Side-chain replacements in a nanobody against ribonuclease VapC

The target is ribonuclease VapC from the Microgenomates group.

Target sequence: MPTTFKVFIDTNVFVAIKDGQDSTHNEANSLLDKLNSKKAKFYTSSDIIGETLTVISKKLGKPAATDFLSEIHTYAKEIFIDRYLHKESRDLFRRVKSKNISFIDCSSAVAMRRNKIKIIFSFDRDFKKLGVNLAADVF

Starting nanobody (VHH), numbered sequentially along the chain: QLQLVESGGGLVQAGGSMRLSCAASGFFSNLPMGWHRQAPGKQRELVAKIQGGSTDYDDSVKGRFTISRDNTKNTVYLQMNSLKVEDTAVYYCAAEVNGYDGDAEYWGQGTQVTVSS

In silico complex, binder last:
């Protein structure tokens, strides 16, 4: 029995796939095509959605952010960062030594672990320090 | 929300050429996309599909039709050459979404292509 191919999507990917001037635009869309062909099931989190709305609204305008909000649940399952995941995220953040790993990176890694998701679609290579695999390295 | 709008259809003589366009809108518009056609009294059939750089064609159009994508315009094209009367149909643009709760397809309203002898 094949297992579900689960992939967590990070903020910088949502920005990259929409913003044609983003330096990772073509790479993001190419990898998205590969993941779709493999029938990946996409996940994200309430923290990532919130961050994406903020970044997209400022960078690309409110209409683009509103489109993201209305469409995201068709494409990905939202993992809500409840008080238990939030506490686990703070504990991880306290342990991580690198200043380049944000709190939201920690909450992403914790949400992935809770949901047995091993692959993250992100251009932030620091996620490897959190014990998850980048989607780009899998292909 | 995702919307697909076809254009470029019309009347053309057999042996001629025509280019169809499908403009995609919405946040998640870079999806597997394709062209289907439905002749009068027939079932809708896949004509061509594009995903990333990979293309796939129905045997009846190979060598005559070319599907391509312009990511800067979020537009997929179908270049139709050496048109035959049997290519007469309504051509529909479609996109596939690999959703969490199941796959879905989005469709345009169609554009008529009529090939006259």
């Amino acid at each position: 029995m094949p297992t579900t191919f689960k992939v967590f999507i990070d903020t910088n990917v949502f920005v990259a796939i929409k913003d044609g001037q983003d330096s990772t635009h073509n790479e993001a869309n190419s990898l998205l095509d590969k993941l779709n062909s493999k029938k990946a099931k996409f996940y994200t989190s309430s923290d990532i959605i919130g961050e994406t709305l903020t970044v997209i609204s400022k960078k690309l305008g409110k209409p683009a952010a509103t489109d993201f909000l209305s469409e995201i649940h068709t494409y990905a399952k939202e993992i809500f960062i409840d008080r238990y995941l939030h506490k686990e995220s703070r504990d991880l953040f306290r342990r991580v030594k690198s200043k380049n790993i944000s709190f939201i990176d920690c909450s992403s890694a914790v949400a992935m672990r809770r949901n047995k998701i091993k692959i993250i679609f992100s251009f932030d290579r620091d996620f490897k320090k959190l014990g998850v695999n980048l989607a780009a390295d899998v292909f | 929300q995702l919307q697909l709008v076809e254009s470029g259809g019309g009347l053309v003589q057999a042996g001629g050429s025509m280019r169809l366009s499908c403009a995609a809108s919405g946040f998640f518009s870079n999806l597997p996309m394709g062209w289907h056609r439905q002749a009068p009294g027939k079932q809708r059939e896949l004509v061509a599909k594009i995903q990333g750089g990979s293309t796939d064609y129905d045997d009846s159009v190979k060598g005559r039709f070319t599907i391509s994508r312009d990511n800067t315009k979020n537009t997929v094209y179908l270049q139709m050459n050496s048109l035959k009367v049997e290519d007469t149909a309504v051509y529909y643009c479609a996109a596939e979404v690999n959703g969490y709760d199941g796959d879905a397809e989005y469709w345009g309203q169609g554009t008529q292509v009529t090939v006259s002898s």

All structures and effects on binding are computed predictions, untested by experiment.

1. Quick sanity check on Phe27Tyr/Phe28Leu/Gly52Tyr in the starting binder: gain, loss, or wash? Result: A predicted loss. The variant adds a hydroxyl to one CDR1 ring, removes the neighboring ring and puts a bulky side chain into CDR2. Neither it nor the starting design has a reliable placement on the target, so contacts cannot explain the loss. The starting design is still the running best.

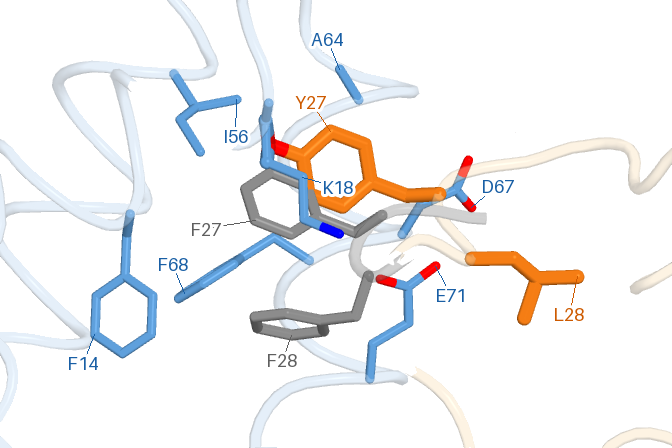
Phe27Tyr/Phe28Leu near target Phe14, Lys18, Phe68 and Glu71, with old side chains in gray, new ones in orange and target residues in blue. Throughout, dashed lines are the polar contacts of just the one model drawn; the description keeps to bonds found in a majority of the models.

2. Does Phe28Arg/Asn30Gln leave the binder's affinity intact? Result: No, predicted affinity drops. In CDR1, a hydrophobic ring gives way to a flexible, positively charged side chain, and an amide reaches one carbon farther. How the binder sits remains uncertain, and neither replacement is kept.

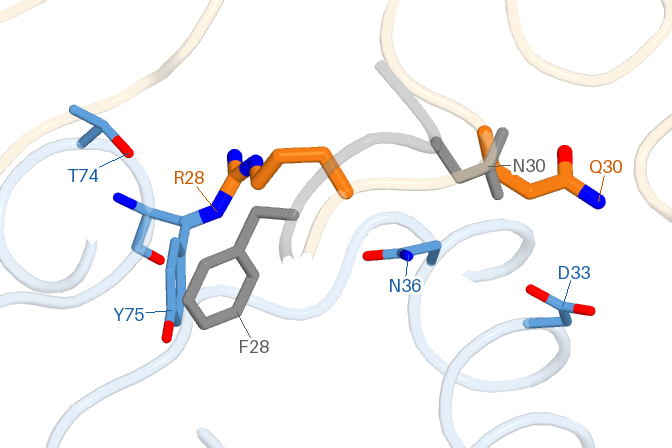
Phe28Arg/Asn30Gln with target Asp33, Asn36, Thr74 and Tyr75, the old binder superimposed on the new pose.

3. Is it true that Gly26Asp/Val97Ile would leave binding to the target unaffected? Result: No, binding is expected to drop. Aspartate adds charge and restricts the CDR1 backbone, while isoleucine enlarges a branched CDR3 side chain. With no dependable model of either complex, the cause stays open. The running best is unchanged.

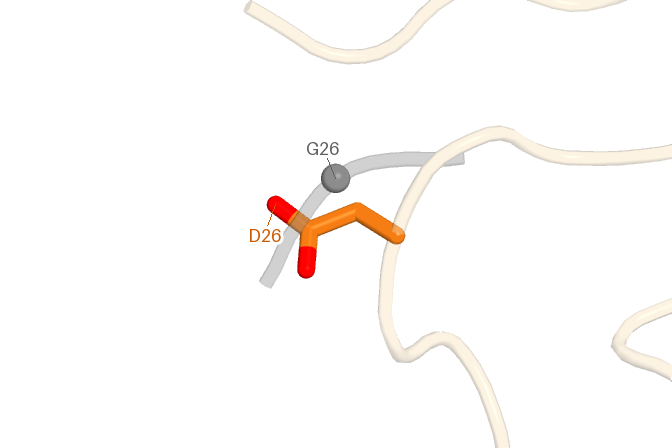
Gly26Asp, with the old binder superimposed on the new pose and no target residue near enough to draw.

4. Quick check on Phe28Leu/Asn98Tyr: gain, loss, or wash? Result: A computed loss. The variant takes an aromatic ring out of CDR1 and adds one to CDR3, without settling onto the target. Every variant so far that replaces binder Phe28 fares worse, although none changes it alone.

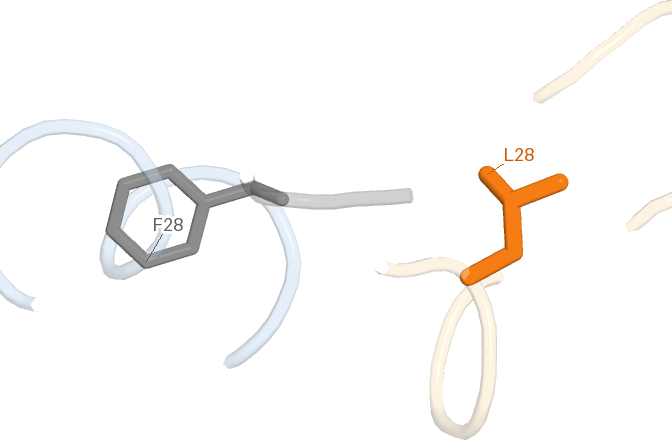
Phe28Leu, with the old binder overlaid on the new pose and no target residue in drawing range.

5. Does Gly26Tyr/Leu31Ile preserve the binder's affinity? Result: No, modeled affinity falls. Both replacements lie in CDR1, where tyrosine adds a large ring and isoleucine moves a branch next to the backbone. Either could alter the loop's shape, but the binder's position is too uncertain to link that to a contact.

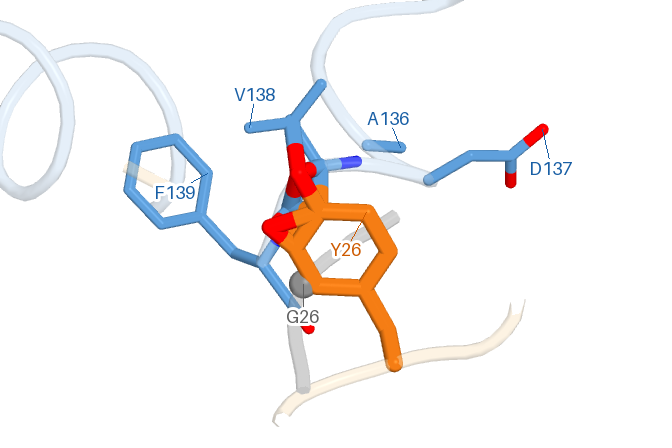
Gly26Tyr with target Ala136, Asp137, Val138 and Phe139, the old binder overlaid on the new pose.

6. Is it true that Gly26Ile/Pro32Thr/Asp103Ser would make no difference to binding? Result: No, binding is predicted to weaken. CDR1 loses both a flexible glycine and a rigid proline, and CDR3 loses a negative charge. Again there are no trustworthy contacts to compare, and the variant is set aside.

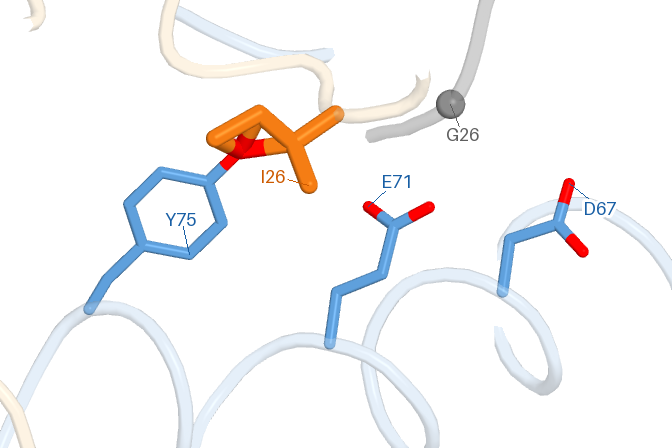
Gly26Ile with target Asp67, Glu71 and Tyr75.

7. Quick sanity check on Phe27Asp/Phe28Gln/Val97Tyr: gain, loss, or wash? Result: A predicted loss. Both CDR1 phenylalanines become polar residues, which are generally costlier to bury, and CDR3 gains a ring. No clear binding mode emerges to account for the result, and the starting design remains the running best.

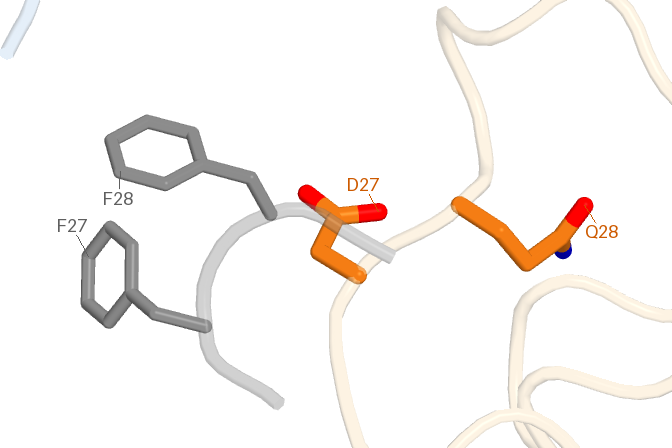
Phe27Asp/Phe28Gln, with the old binder aligned to the new pose and no target residue close enough to show.

8. Does Gln51Arg/Ser54Leu leave the binder's affinity intact? Result: No, predicted affinity actually increases. Previously without a reliable placement, the binder now takes a defined position. In CDR2, Arg51 rests against target Asn36 and Lys39, and Leu54 against target Ser37. Arginine's long side chain and leucine's larger nonpolar surface may supply packing that glutamine and serine cannot, though their contributions are not separated. This variant becomes the running best.

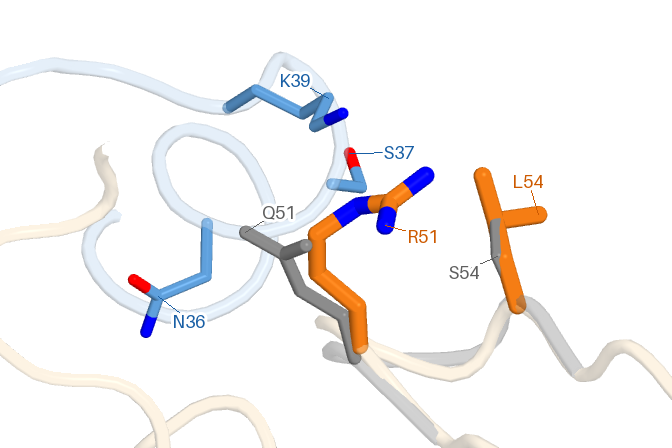
Gln51Arg/Ser54Leu with target Asn36, Ser37 and Lys39, the old binder aligned to the new pose.

9. Is it true that Phe28Tyr/Arg51Lys/Leu54Ile would leave binding unaffected? Result: No, predicted binding drops sharply. In the running best, binder Phe28 nestles among target Phe14, Phe68, Glu71, Ile72 and Tyr75, and its backbone hydrogen-bonds to Glu71. The variant loses that well-defined pose. A hydroxyl may suit this largely hydrophobic pocket poorly, but the two conservative CDR2 replacements could also disturb the fit at target Asn36, Ser37 and Lys39.

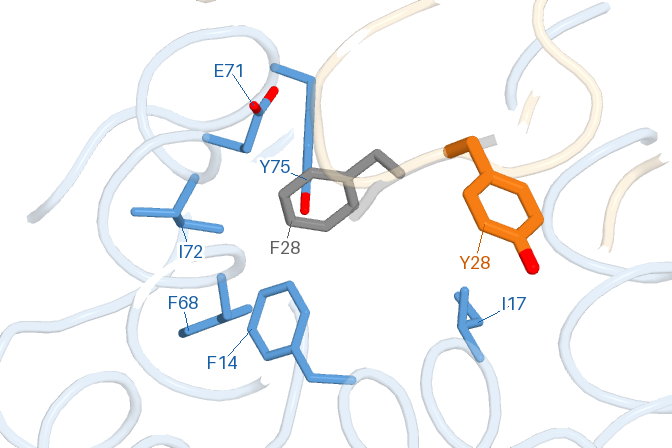
Phe28Tyr with target Phe14, Ile17, Phe68, Glu71, Ile72 and Tyr75.

10. Quick check on Gly26Asn/Leu54Ile: gain, loss, or wash? Result: A large predicted loss. Beforehand, binder Gly26 only grazes target Lys18 and Glu71, and Leu54 lies against target Ser37. Afterward, the binder cannot be placed reliably. Glycine may permit a backbone shape that CDR1 needs, or isoleucine's branching may fit less well than leucine's. Neither replacement is kept.

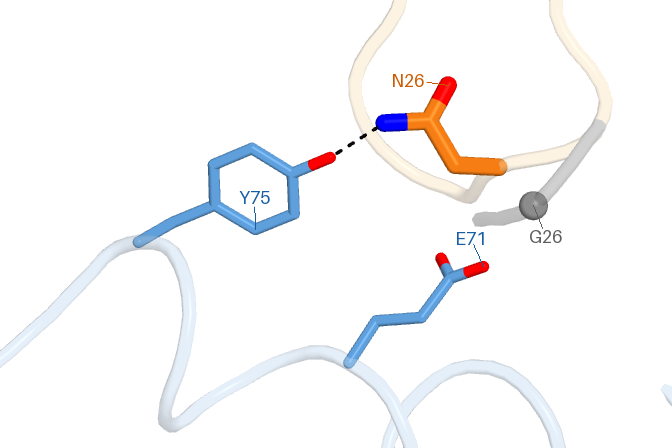
Gly26Asn with target Glu71 and Tyr75.

11. Does Phe27Val/Val97Arg preserve the binder's affinity? Result: No, computed affinity falls steeply. In the running best, Phe27 contacts target Lys18, Ile56, Asp67 and Phe68, with a backbone hydrogen bond to Glu71, while binder Val97 meets target Thr74. Valine may be too short to span the ring's contacts, and arginine brings bulk and charge to a small packing site. The variant has no dependable pose and is dropped.

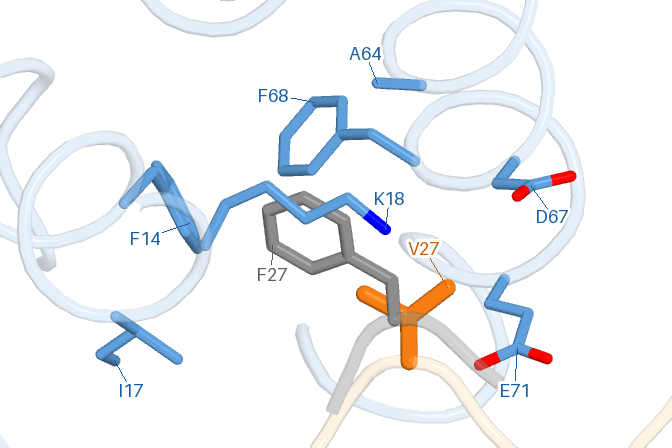
Phe27Val with target Phe14, Ile17, Lys18, Asp67, Phe68 and Glu71.

12. Is it true that Phe27Arg/Leu54Val/Asp103Glu would leave binding unchanged? Result: No, binding is expected to be much weaker, and the pose becomes uncertain. Arginine would put a charge where the binder's ring meets hydrophobic target Ile56 and Phe68, and valine shortens the side chain that reaches target Ser37. Binder Asp103 has no lasting target contact, so the other two replacements are the likelier causes.

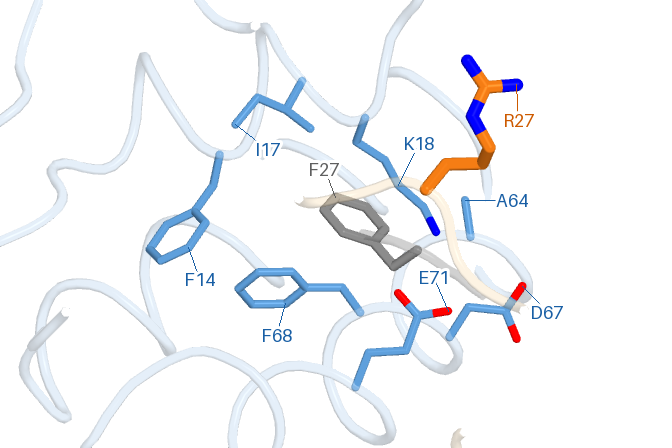
Phe27Arg with target Phe14, Lys18, Ala64, Asp67, Phe68 and Glu71.

13. Quick sanity check on Gly26Tyr/Leu31Tyr: gain, loss, or wash? Result: A large modeled loss. In the running best, Gly26 sits just within reach of target Lys18 and Glu71, and Leu31 leans on target Tyr75. Two added rings may crowd or reshape CDR1, although the variant's placement is too doubtful to show how. The running best stays as it is.

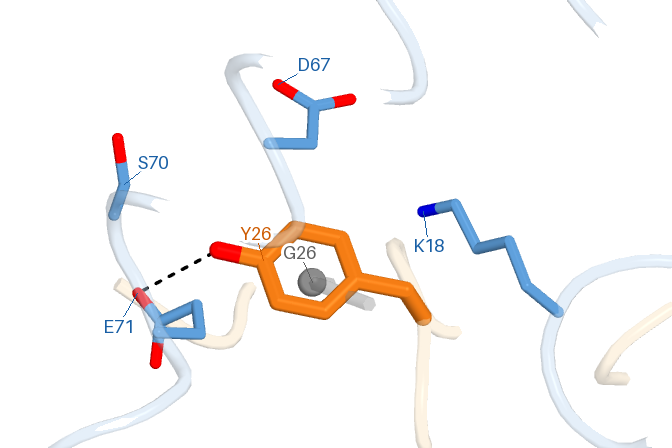
Gly26Tyr with target Lys18, Asp67, Ser70 and Glu71.

14. Does Ser29Thr/Asp56Tyr/Ala104Tyr leave the binder's affinity intact? Result: No, predicted affinity rises. Binder Ser29 in CDR1 brushes target Asn29, Leu32 and Tyr75, whereas Thr29 makes no steady contact. Positions 56 in CDR2 and 104 in CDR3 make none before or after, and binder Tyr106 loses its packing against target Thr74. The contacts do not explain the gain, which might arise indirectly through loop shape. All three replacements join the running best.

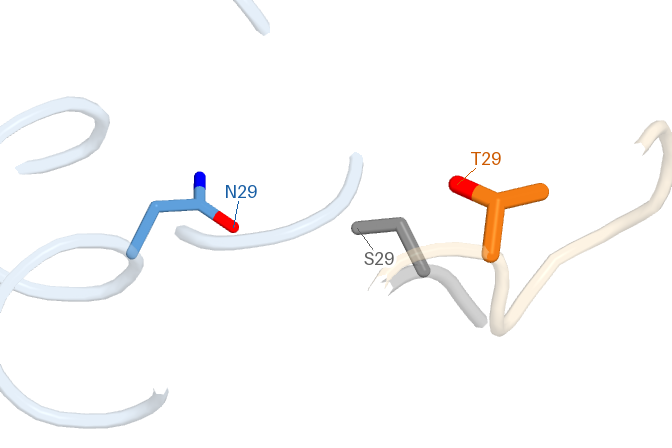
Binder Ser29Thr with target Asn29.

15. Is it true that Phe27Gly/Arg51Ser would leave binding to the target unaffected? Result: No, predicted binding weakens greatly. Glycine removes the ring that now touches target Ile17, Lys18, Ile56, Asp67 and Phe68. Serine cuts back the side chain lying along target Asn36, Ser37 and Lys39. Lost packing at either patch could explain why the binder no longer has a clear position. The running best is still variant 14.

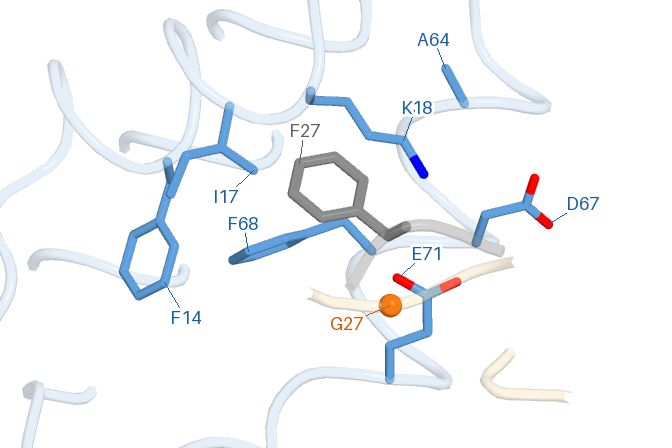
Phe27Gly with target Phe14, Ile17, Lys18, Asp67, Phe68 and Glu71.

16. Quick check on Phe27Leu/Leu54Val: gain, loss, or wash? Result: A large computed loss, with no reliable pose remaining. Both binder side chains stay hydrophobic but shrink, one at the patch around target Ile56 and Phe68, the other at target Ser37. This suggests that size and shape matter beyond hydrophobicity at one or both positions. Neither replacement is carried forward.

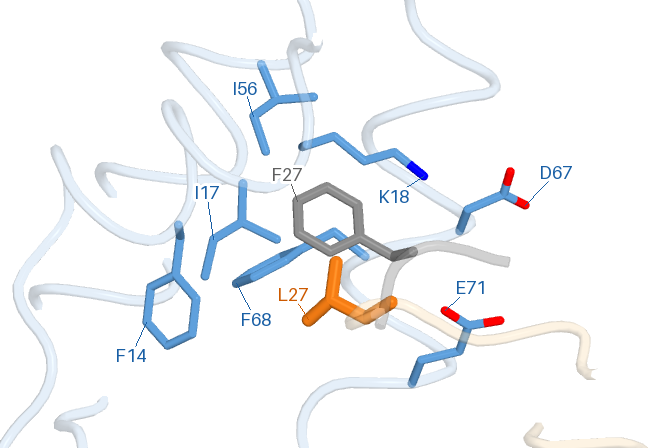
Phe27Leu with target Ile17, Lys18, Ile56, Asp67, Phe68 and Glu71.

17. Does Tyr100Arg/Glu105Ser leave the binder's affinity as it is? Result: No, modeled affinity increases. In CDR3, Tyr100 packs against target Lys41, and Arg100 instead puts a like charge near that lysine, which is normally unfavorable. Ser105 lightly touches target Thr74, whereas Glu105 has no steady contact. Binder Tyr106 regains its packing on Thr74, while binder Asn98 loses a backbone-to-backbone hydrogen bond with it. The rearrangement around Thr74 may outweigh the costs, but neither replacement can be credited alone. Both enter the running best.

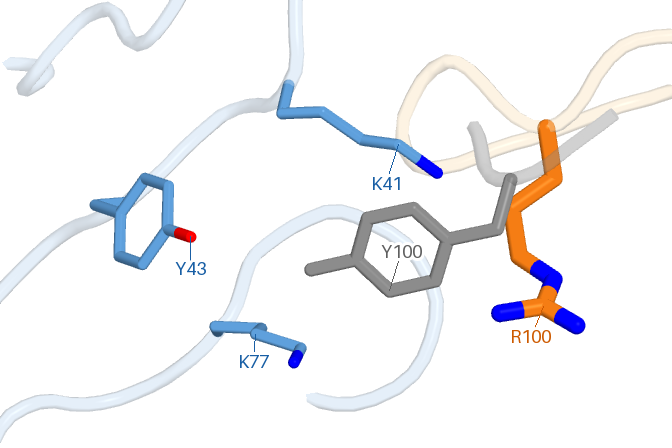
Tyr100Arg with target Lys41, Tyr43 and Lys77.

The overall best is variant 17, which carries Ser29Thr/Gln51Arg/Ser54Leu/Asp56Tyr/Tyr100Arg/Ala104Tyr/Glu105Ser. It is predicted to bind far better than the starting design, with moderate confidence in the modeled interface.

Final sequence: QLQLVESGGGLVQAGGSMRLSCAASGFFTNLPMGWHRQAPGKQRELVAKIRGGLTYYDDSVKGRFTISRDNTKNTVYLQMNSLKVEDTAVYYCAAEVNGRDGDYSYWGQGTQVTVSS

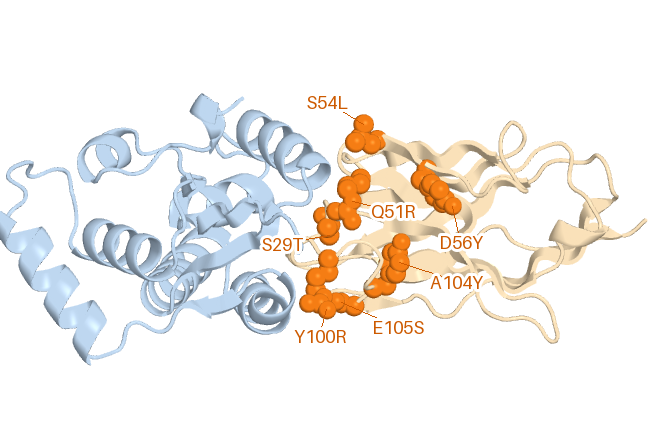
The whole final complex, with the target in pale blue, the binder in pale orange and side chains that differ from the start as orange spheres.

Against this target, the predictions favor a pair of phenylalanines in CDR1. In the final model, Phe27 lies against target Lys18, Ile56, Asp67 and Phe68, and Phe28 sits among target Phe14, Ile17, Phe68, Ile72 and Tyr75. The backbones of both, and of framework Leu2, hydrogen-bond to target Glu71. Around this core, the binder's Gly26 backbone bonds to target Lys18, and its Asn30 amide to target Asn29 and Asp33. Binder Leu31 and Pro32 rest on target Tyr75 and Asn36, respectively.

In CDR2, the predictions favor a long arginine at 51 together with leucine at 54. The pair covers target Asn36, Ser37 and Lys39, and Arg51 hydrogen-bonds to the Asn36 backbone. In CDR3, compact Val97 and hydrogen-bonding Tyr106 meet target Thr74, Asn98 touches target Tyr75, and acidic Asp101 forms a salt bridge with target Lys39. Binder positions 29, 56, 100, 104 and 105 accept change, though nothing shows that the like charge at 100 is itself helpful.

The predictions disfavor variants that give binder Gly26 a side chain, make either phenylalanine smaller or more polar, shorten Arg51, swap Leu54 for isoleucine or valine, replace Leu31 or enlarge Val97. Because replacements always come in combination, these cautions rest on recurring patterns and isolate no single residue. They point toward preserving the shapes of the packing side chains, even against conservative replacements, and exploring the positions around them.